A surface that mixes charged and oily side chains poses a double problem: a binder must cover the nonpolar groups while offering partners to the charges it takes out of water. The site considered here, on the bacterial CRISPR-associated endoribonuclease Cas2, was of this kind, with helices rich in arginine and lysine beside a patch of methionine, valine and tyrosine. All structures and binding effects described here were computed, and experiments might show otherwise.

The target sequence was: MRDLILNKYELMWMMVLFDLPVIEKKERKDATEFRKFLLDNGFSMVQYSIYTKLFSGKDACEKYYKMIHDNLPTKGKVDIITITDRQYGNIISYNAGEKRQKKQPEQFLLF

The starting binder, a nanobody, was: QVQLVESGGGPVEAGGSLRLSCAASGRDLNAYILAWFRQAPGKEREFLSVLRWFDGSTSIADSVKGRFTMSRDPAKITVYLQMNGLKPEDTAVYYCAAQLAEPNPPVSESEYYDDWGQGTQVTVSS

In silico complex, binder last:
């Protein structure tokens, strides 16, 4: 029972991945507006087309799925994946061939 | 919206140096690129340099390469334009601007920068 309650509030990362056209001026403007929308709602850019936000639990993510759907650009692809903080910390990342660790709230603070 | 405030302009003799500063606030800059432009009287705005806040990488326009460099201070949330070997033709109002980062951004086209400072005057005397 205690473990089920703790799992209910497990930290979750929502990752918004997108590929938006920017050939036409309107397309570029729409893409910029979507990026601003994500930033205005607490997402951070981790790569050019990957924006992430930390949530206090799975239930907190659900409101954001609808909000993003209602603000989608008219063209392009948008994927949303939600993973646990443990899974986020297990992401293998490289910078110019060197391995790096993803920033996490508690691990980052301990350094 | 990013607020941008330039400083460091003023009169300088030909051959001299100036360092311009642009203090930024209002948003986390990690998702932004910042650029320097200048505008001489009767001319269009000219792109000079750009810096990607995410990793600090820079690019400099060919017209000023070797004389101007762009840098940042993350602690002060400030970008700089170091100008050396100044010439009378460098006389202009210098502007700091910001746009959102994206793959292959249109760095040299002023119309794609949403946020602008008020500018700082640089006057180079012969």
């Amino acid at each position: 029972m205690r473990d089920l309650i703790l799992n209910k509030y497990e930290l979750m990362w929502m990752m918004v991945l997108f590929d938006l056209p920017v050939i036409e001026k309107k397309e570029r403007k729409d893409a910029t507006e979507f990026r601003k929308f994500l930033l205005d709602n607490g997402f951070s850019m981790v790569q050019y087309s990957i924006y992430t936000k930390l949530f206090s639990g799975k239930d907190a993510c659900e409101k954001y799925y609808k909000m993003i759907h209602d603000n989608l650009p008219t063209k392009g692809k948008v994927d949303i994946i939600t993973i646990t903080d443990r899974q986020y910390g297990n992401i293998i990342s490289y910078n110019a061939g060197e391995k790096r660790q993803k920033k996490q709230p508690e691990q980052f603070l301990l350094f | 919206q990013v607020q941008l405030v330039e400083s460091g302009g003023g009169p300088v003799e030909a051959g001299g140096s100036l360092r311009l500063s642009c203090a930024a606030s209002g948003r986390d800059l990690n998702a932004y690129i910042l650029a320097w432009f200048r505008q001489a009287p009767g001319k269009e705005r000219e792109f000079l340099s750009v810096l990607r806040w995410f990793d600090g990488s820079t690019s400099i326009a060919d017209s000023v390469k070797g004389r101007f460099t762009m840098s940042r201070d993350p602690a002060k949330i400030t970008v700089y334009l170091q100008m050396n070997g100044l010439k009378p033709e460098d006389t202009a109002v210098y502007y700091c601007a910001a746009q959102l980062a994206e793959p292959n951004p249109p760095v040299s086209e002023s119309e794609y920068y949403d946020d602008w400072g008020q500018g700082t005057q640089v006057t180079v005397s012969s």

Residues were numbered sequentially along each chain, not by an antibody scheme. Initially the binder's CDR1 loop met target L39, D40 and M45, and CDR2 covered target M45, V46 and Y48. CDR3 reached from that patch to the target's basic K25, R28, R35 and K36. Each step edited the best design so far, called the baseline, and was compared with it.

The first step combined F54->W with D114->S, and predicted affinity stayed about level. In CDR2, tryptophan kept the phenylalanine's contact with target M45 but lost V46, while in CDR3 serine gave up the salt bridge to target K36, and the pose shifted. Either those contacts mattered little or the effects offset each other. Neither edit was retained.

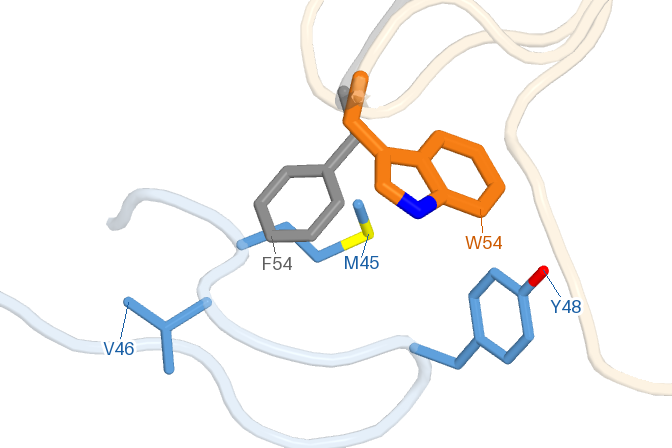
The F54->W edit, with the old side chain in gray, the new one in orange, and target M45, V46 and Y48 in blue. These views use one predicted model apiece and draw its polar contacts as dashes; the text follows the consensus of the predictions, so the two can differ.

With L100->F and E102->S, computed binding went down sharply. In the baseline's CDR3, L100 lay against target R35 and K36, and E102 paired with target R28. The variant could not be placed reliably, so added bulk, lost charge or both may have been responsible.

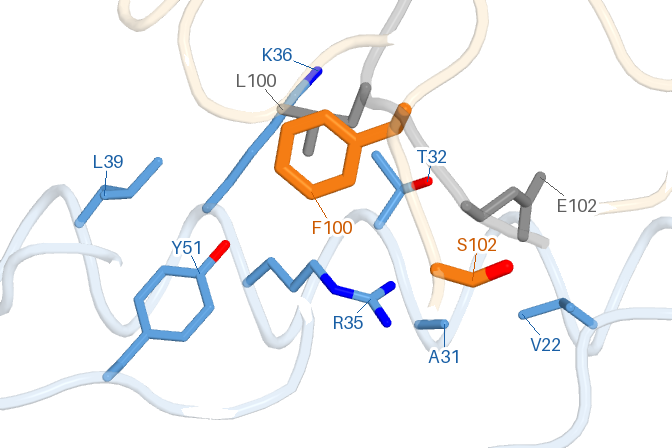
L100->F and E102->S near target T32, R35, K36 and L39.

The single edit Y112->E was predicted to bind worse. This CDR3 tyrosine had rested against target R28, and its replacement left the pose uncertain. Although glutamate complements arginine in charge, a flat ring against the arginine may have been worth more than an exposed ion pair.

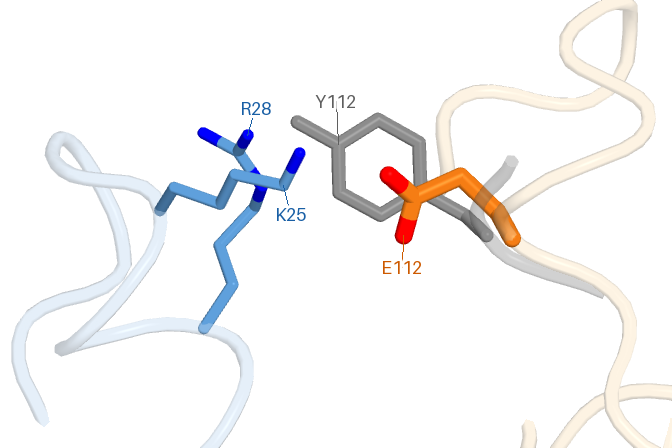
Y112->E beside target K25 and R28.

Predicted affinity fell in the fourth step, which paired A101->S with P103->L. Binder A101 had touched target M45 and Y48 while its backbone hydrogen-bonded to R35, and binder P103 had also leaned on Y48. No dependable structure emerged, but a hydroxyl in nonpolar surroundings or the loss of proline's rigidity could have unsettled CDR3.

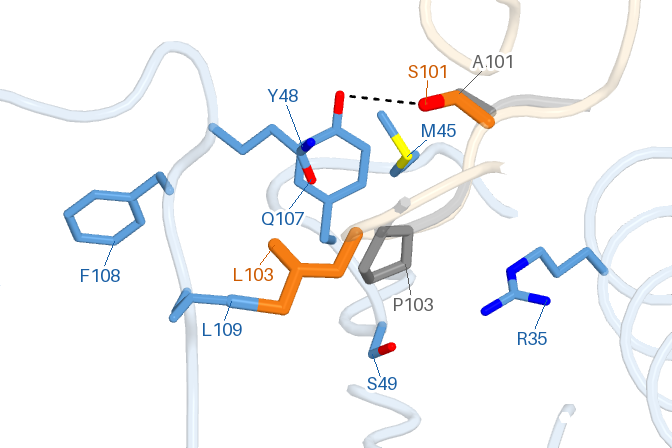
A101->S and P103->L with target R35, M45, Y48 and S49.

A variant carrying P103->A and Y112->E ranked lower. It removed rings that had met target Y48 and R28, respectively, and its position on the target was unclear. Because Y112->E had been unfavorable alone, the result said little about the proline itself.

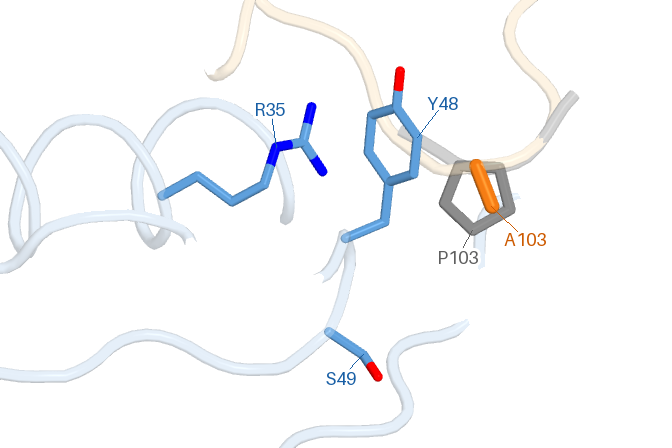
P103->A near target R35, Y48 and S49.

On its own, F54->L was predicted to diminish binding. The phenylalanine had covered target M45 and V46 on a strand. Leucine is also hydrophobic, but its smaller, branched shape may have fitted less well in this baseline; the modelled complex was too uncertain to tell.

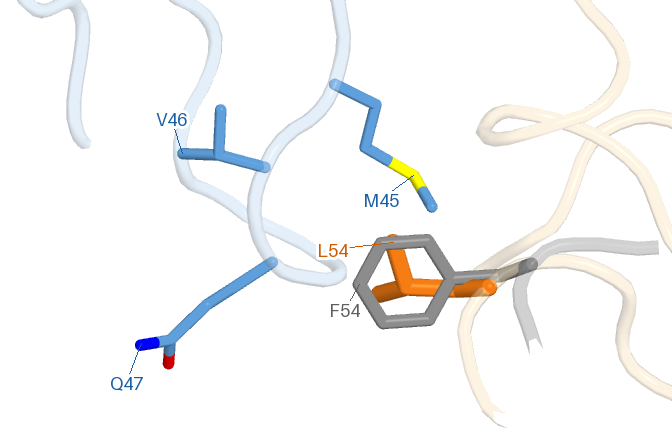
F54->L beside target M45, V46 and Q47.

The seventh step, L100->F with E102->W, ranked far lower. Aromatic groups replaced both the leucine lying on target R35 and K36 and the glutamate paired with target R28, and no trustworthy pose resulted. Alongside F100, neither a small nor a large neutral residue had served at binder position 102, although the phenylalanine could have explained both results.

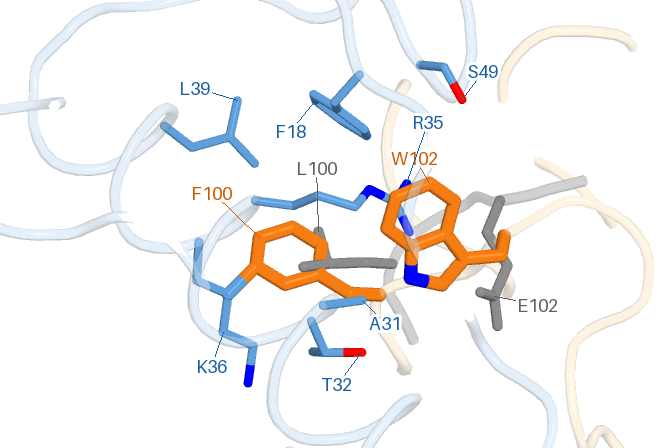
L100->F and E102->W among target T32, R35, K36, L39 and S49.

When E102->R was made alone, predicted affinity fell steeply. The edit turned the acidic partner of target R28 into a longer, positive side chain facing a basic surface. The new contacts were unresolved, but the likely cause was an attraction exchanged for a repulsion.

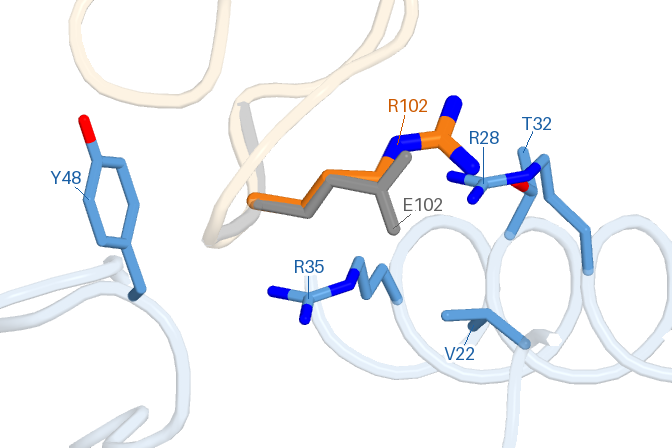
E102->R, with the variant laid onto the earlier design's pose, near target R28, T32 and R35.

The L100->P variant was predicted to bind much worse. Proline has less reach than the leucine that had met target R35 and K36, and it restricts the backbone. It may have distorted CDR3 beside the hydrogen bond from binder A101, though there was no reliable structure to confirm this.

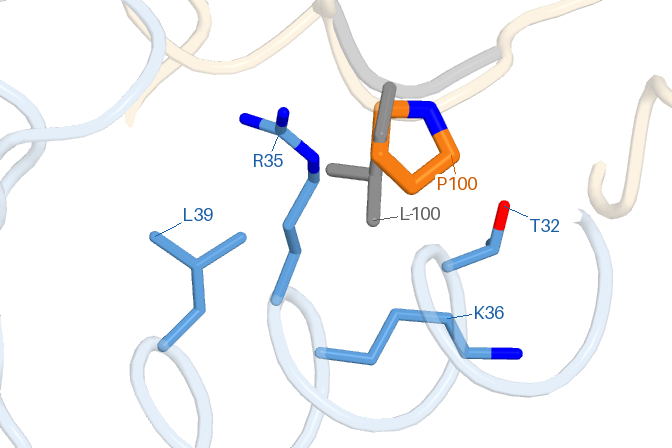
L100->P facing target T32, R35, K36 and L39.

Computed binding went down with Y32->T and Y112->V. Binder Y32, in CDR1, had only grazed target L39, whereas Y112 had lain against target R28. The pose was again doubtful. The result agreed with a preference for a ring at 112 without isolating it, and the starting design remained the baseline.

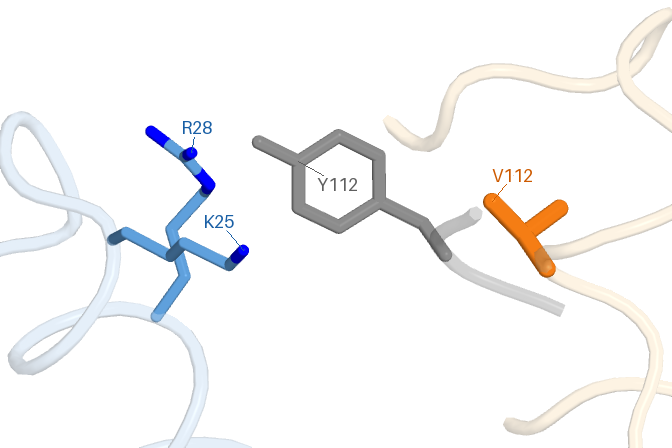
Y112->V next to target K25 and R28.

In the eleventh step, R52->F was predicted to boost binding. The CDR2 arginine had both hydrogen-bonded to target Y48 and pressed against it; phenylalanine kept only the packing. An aromatic partner apparently suited the tyrosine better, perhaps also because it removed a positive charge that was costly to take out of water. This variant became the baseline.

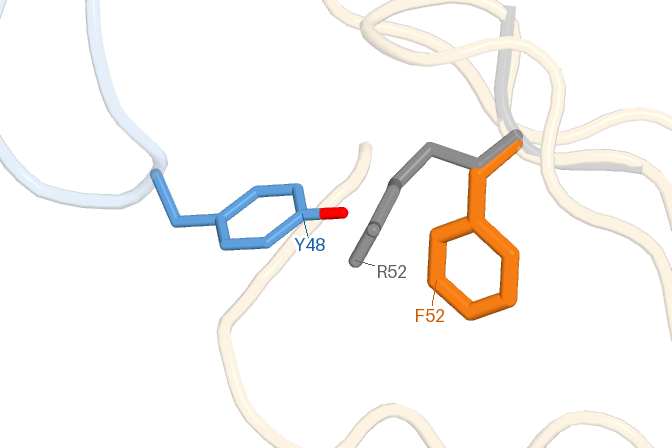
R52->F beside target Y48, with the old binder laid onto the new pose.

Adding R27->S and A31->R made predicted affinity fall a long way. In CDR1, R27 had formed a salt bridge with target D40, and A31 had nestled against target L39 and M45. Serine could not supply that charge, and arginine probably crowded a nonpolar spot, but the variant had no well-defined placement and the two effects were inseparable. Both edits were dropped.

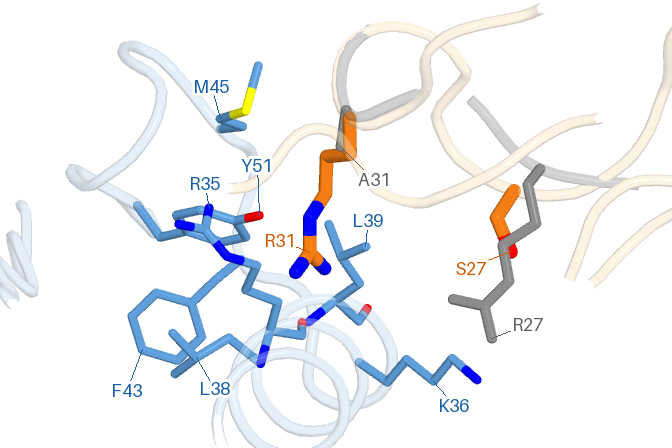
R27->S and A31->R, with the variant laid onto the earlier design's pose, near target K36, L39, F43 and M45.

The combination of L100->V and N104->H ranked higher. In a shifted pose, valine kept the contacts with target R35 and K36 and added L39, against which binder Y32 also settled. Histidine, like the asparagine before it, only brushed target R28. The contacts suggested that the compact valine let CDR3 sit more snugly on the helix, although neither edit was tested alone. Both were carried forward.

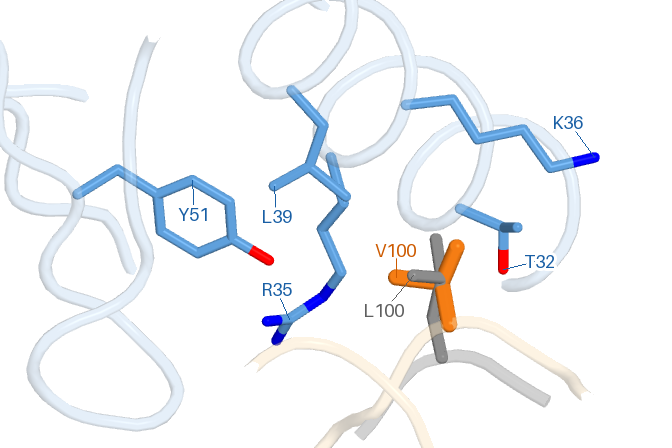
L100->V with target T32, R35, K36, L39 and Y51.

After A101->E, computed binding went down. The backbone hydrogen bond to target R35 and the contact with Y48 survived, but the contact with M45 was lost. As the pose moved, binder Q99 gained a hydrogen bond to target K36, and binder V100 exchanged target L39 for T32. A carboxylate presumably suited the methionine less well than a methyl group had, and alanine was kept.

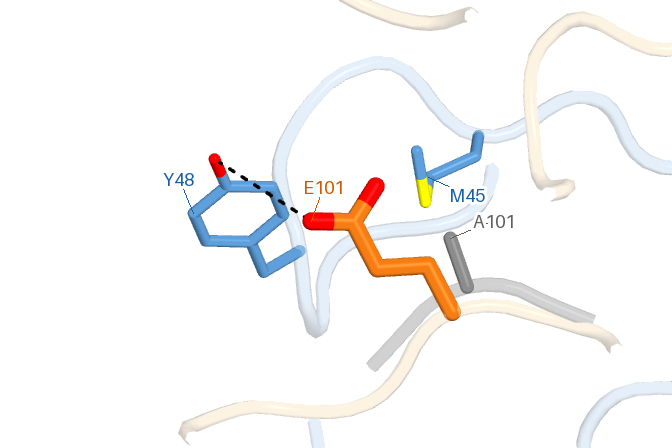
A101->E near target M45 and Y48.

The fifteenth step joined F54->L to Q99->H, and predicted affinity rose. Leucine held on to target M45 and traded V46 for Y48, which binder F52 also contacted. In CDR3, histidine lay against target T32, where glutamine had lacked a steady partner, and binder V100 reached T32 too. Binder Y32 and V100 left target L39, and binder E111 lost its salt bridge to target K25. Since F54->L alone had ranked lower in the starting design, either H99 outweighed its cost or the accumulated edits had changed its surroundings. Both edits entered the baseline.

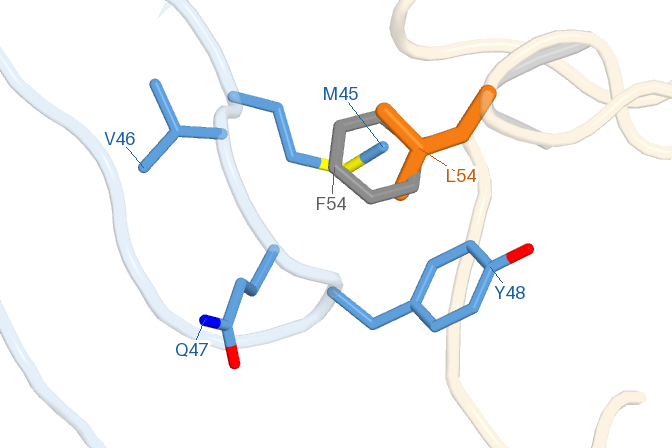
F54->L beside target M45, V46, Q47 and Y48, with the old binder laid onto the new pose.

Together, S57->D and V100->Y were predicted to diminish binding greatly. Position 57, in CDR2, made no lasting contact with either side chain. Tyrosine kept target T32 and reached K36 and L39, but lost R35. The pose shifted, giving binder D55 a hydrogen bond to target Y48, while target K36 lost its salt bridge with binder D114 and came close to the like charge of binder R27. The bulky ring may have forced this arrangement, though a contribution from the aspartate could not be excluded. The baseline was left unchanged.

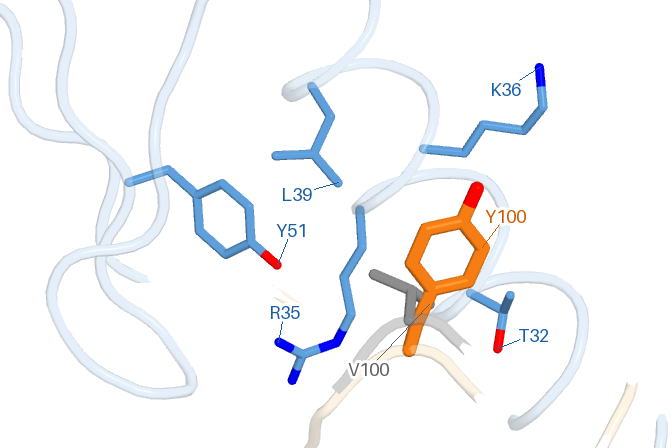
V100->Y facing target T32, R35, K36, L39 and Y51.

The best design overall therefore carried R52->F, F54->L, Q99->H, L100->V and N104->H. It ranked far higher than the starting nanobody, and its interface was predicted with confidence.

Its sequence was: QVQLVESGGGPVEAGGSLRLSCAASGRDLNAYILAWFRQAPGKEREFLSVLFWLDGSTSIADSVKGRFTMSRDPAKITVYLQMNGLKPEDTAVYYCAAHVAEPHPPVSESEYYDDWGQGTQVTVSS

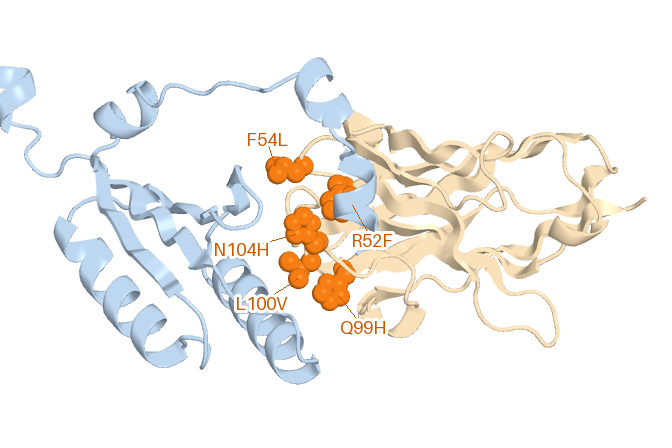
The whole final complex, with the target in pale blue, the binder in pale orange and the side chains that differ from the start as orange spheres.

The predictions favored a binder that covered the target's M45 and Y48 patch with nonpolar side chains: an aromatic ring at 52, a hydrophobic residue at 54 whose best shape may have depended on context, alanines at 31 and 101, and proline at 103. In the final model this packing extended to target L109, through binder F52 and V107, and to target F108, through binder H104. Against the target helix, the preferred combination was a compact valine at 100, on T32 and R35, with histidine beside it at 99.

Among the polar contacts, the predictions most clearly favored an acid at binder position 102 and a ring at 112, both engaging target R28. The best design also kept hydrogen bonds from binder N30 to the backbone of target M45 and from the binder's A101 backbone to target R35, along with salt bridges from binder R27 and D114 to target D40 and K36, none of them tested in isolation. The changes to avoid were a positive charge at 102, proline at 100 and glutamate at 101 or 112. On the weaker evidence of paired edits, the predictions also disfavored an aromatic ring at 100 and a long, charged side chain at 31.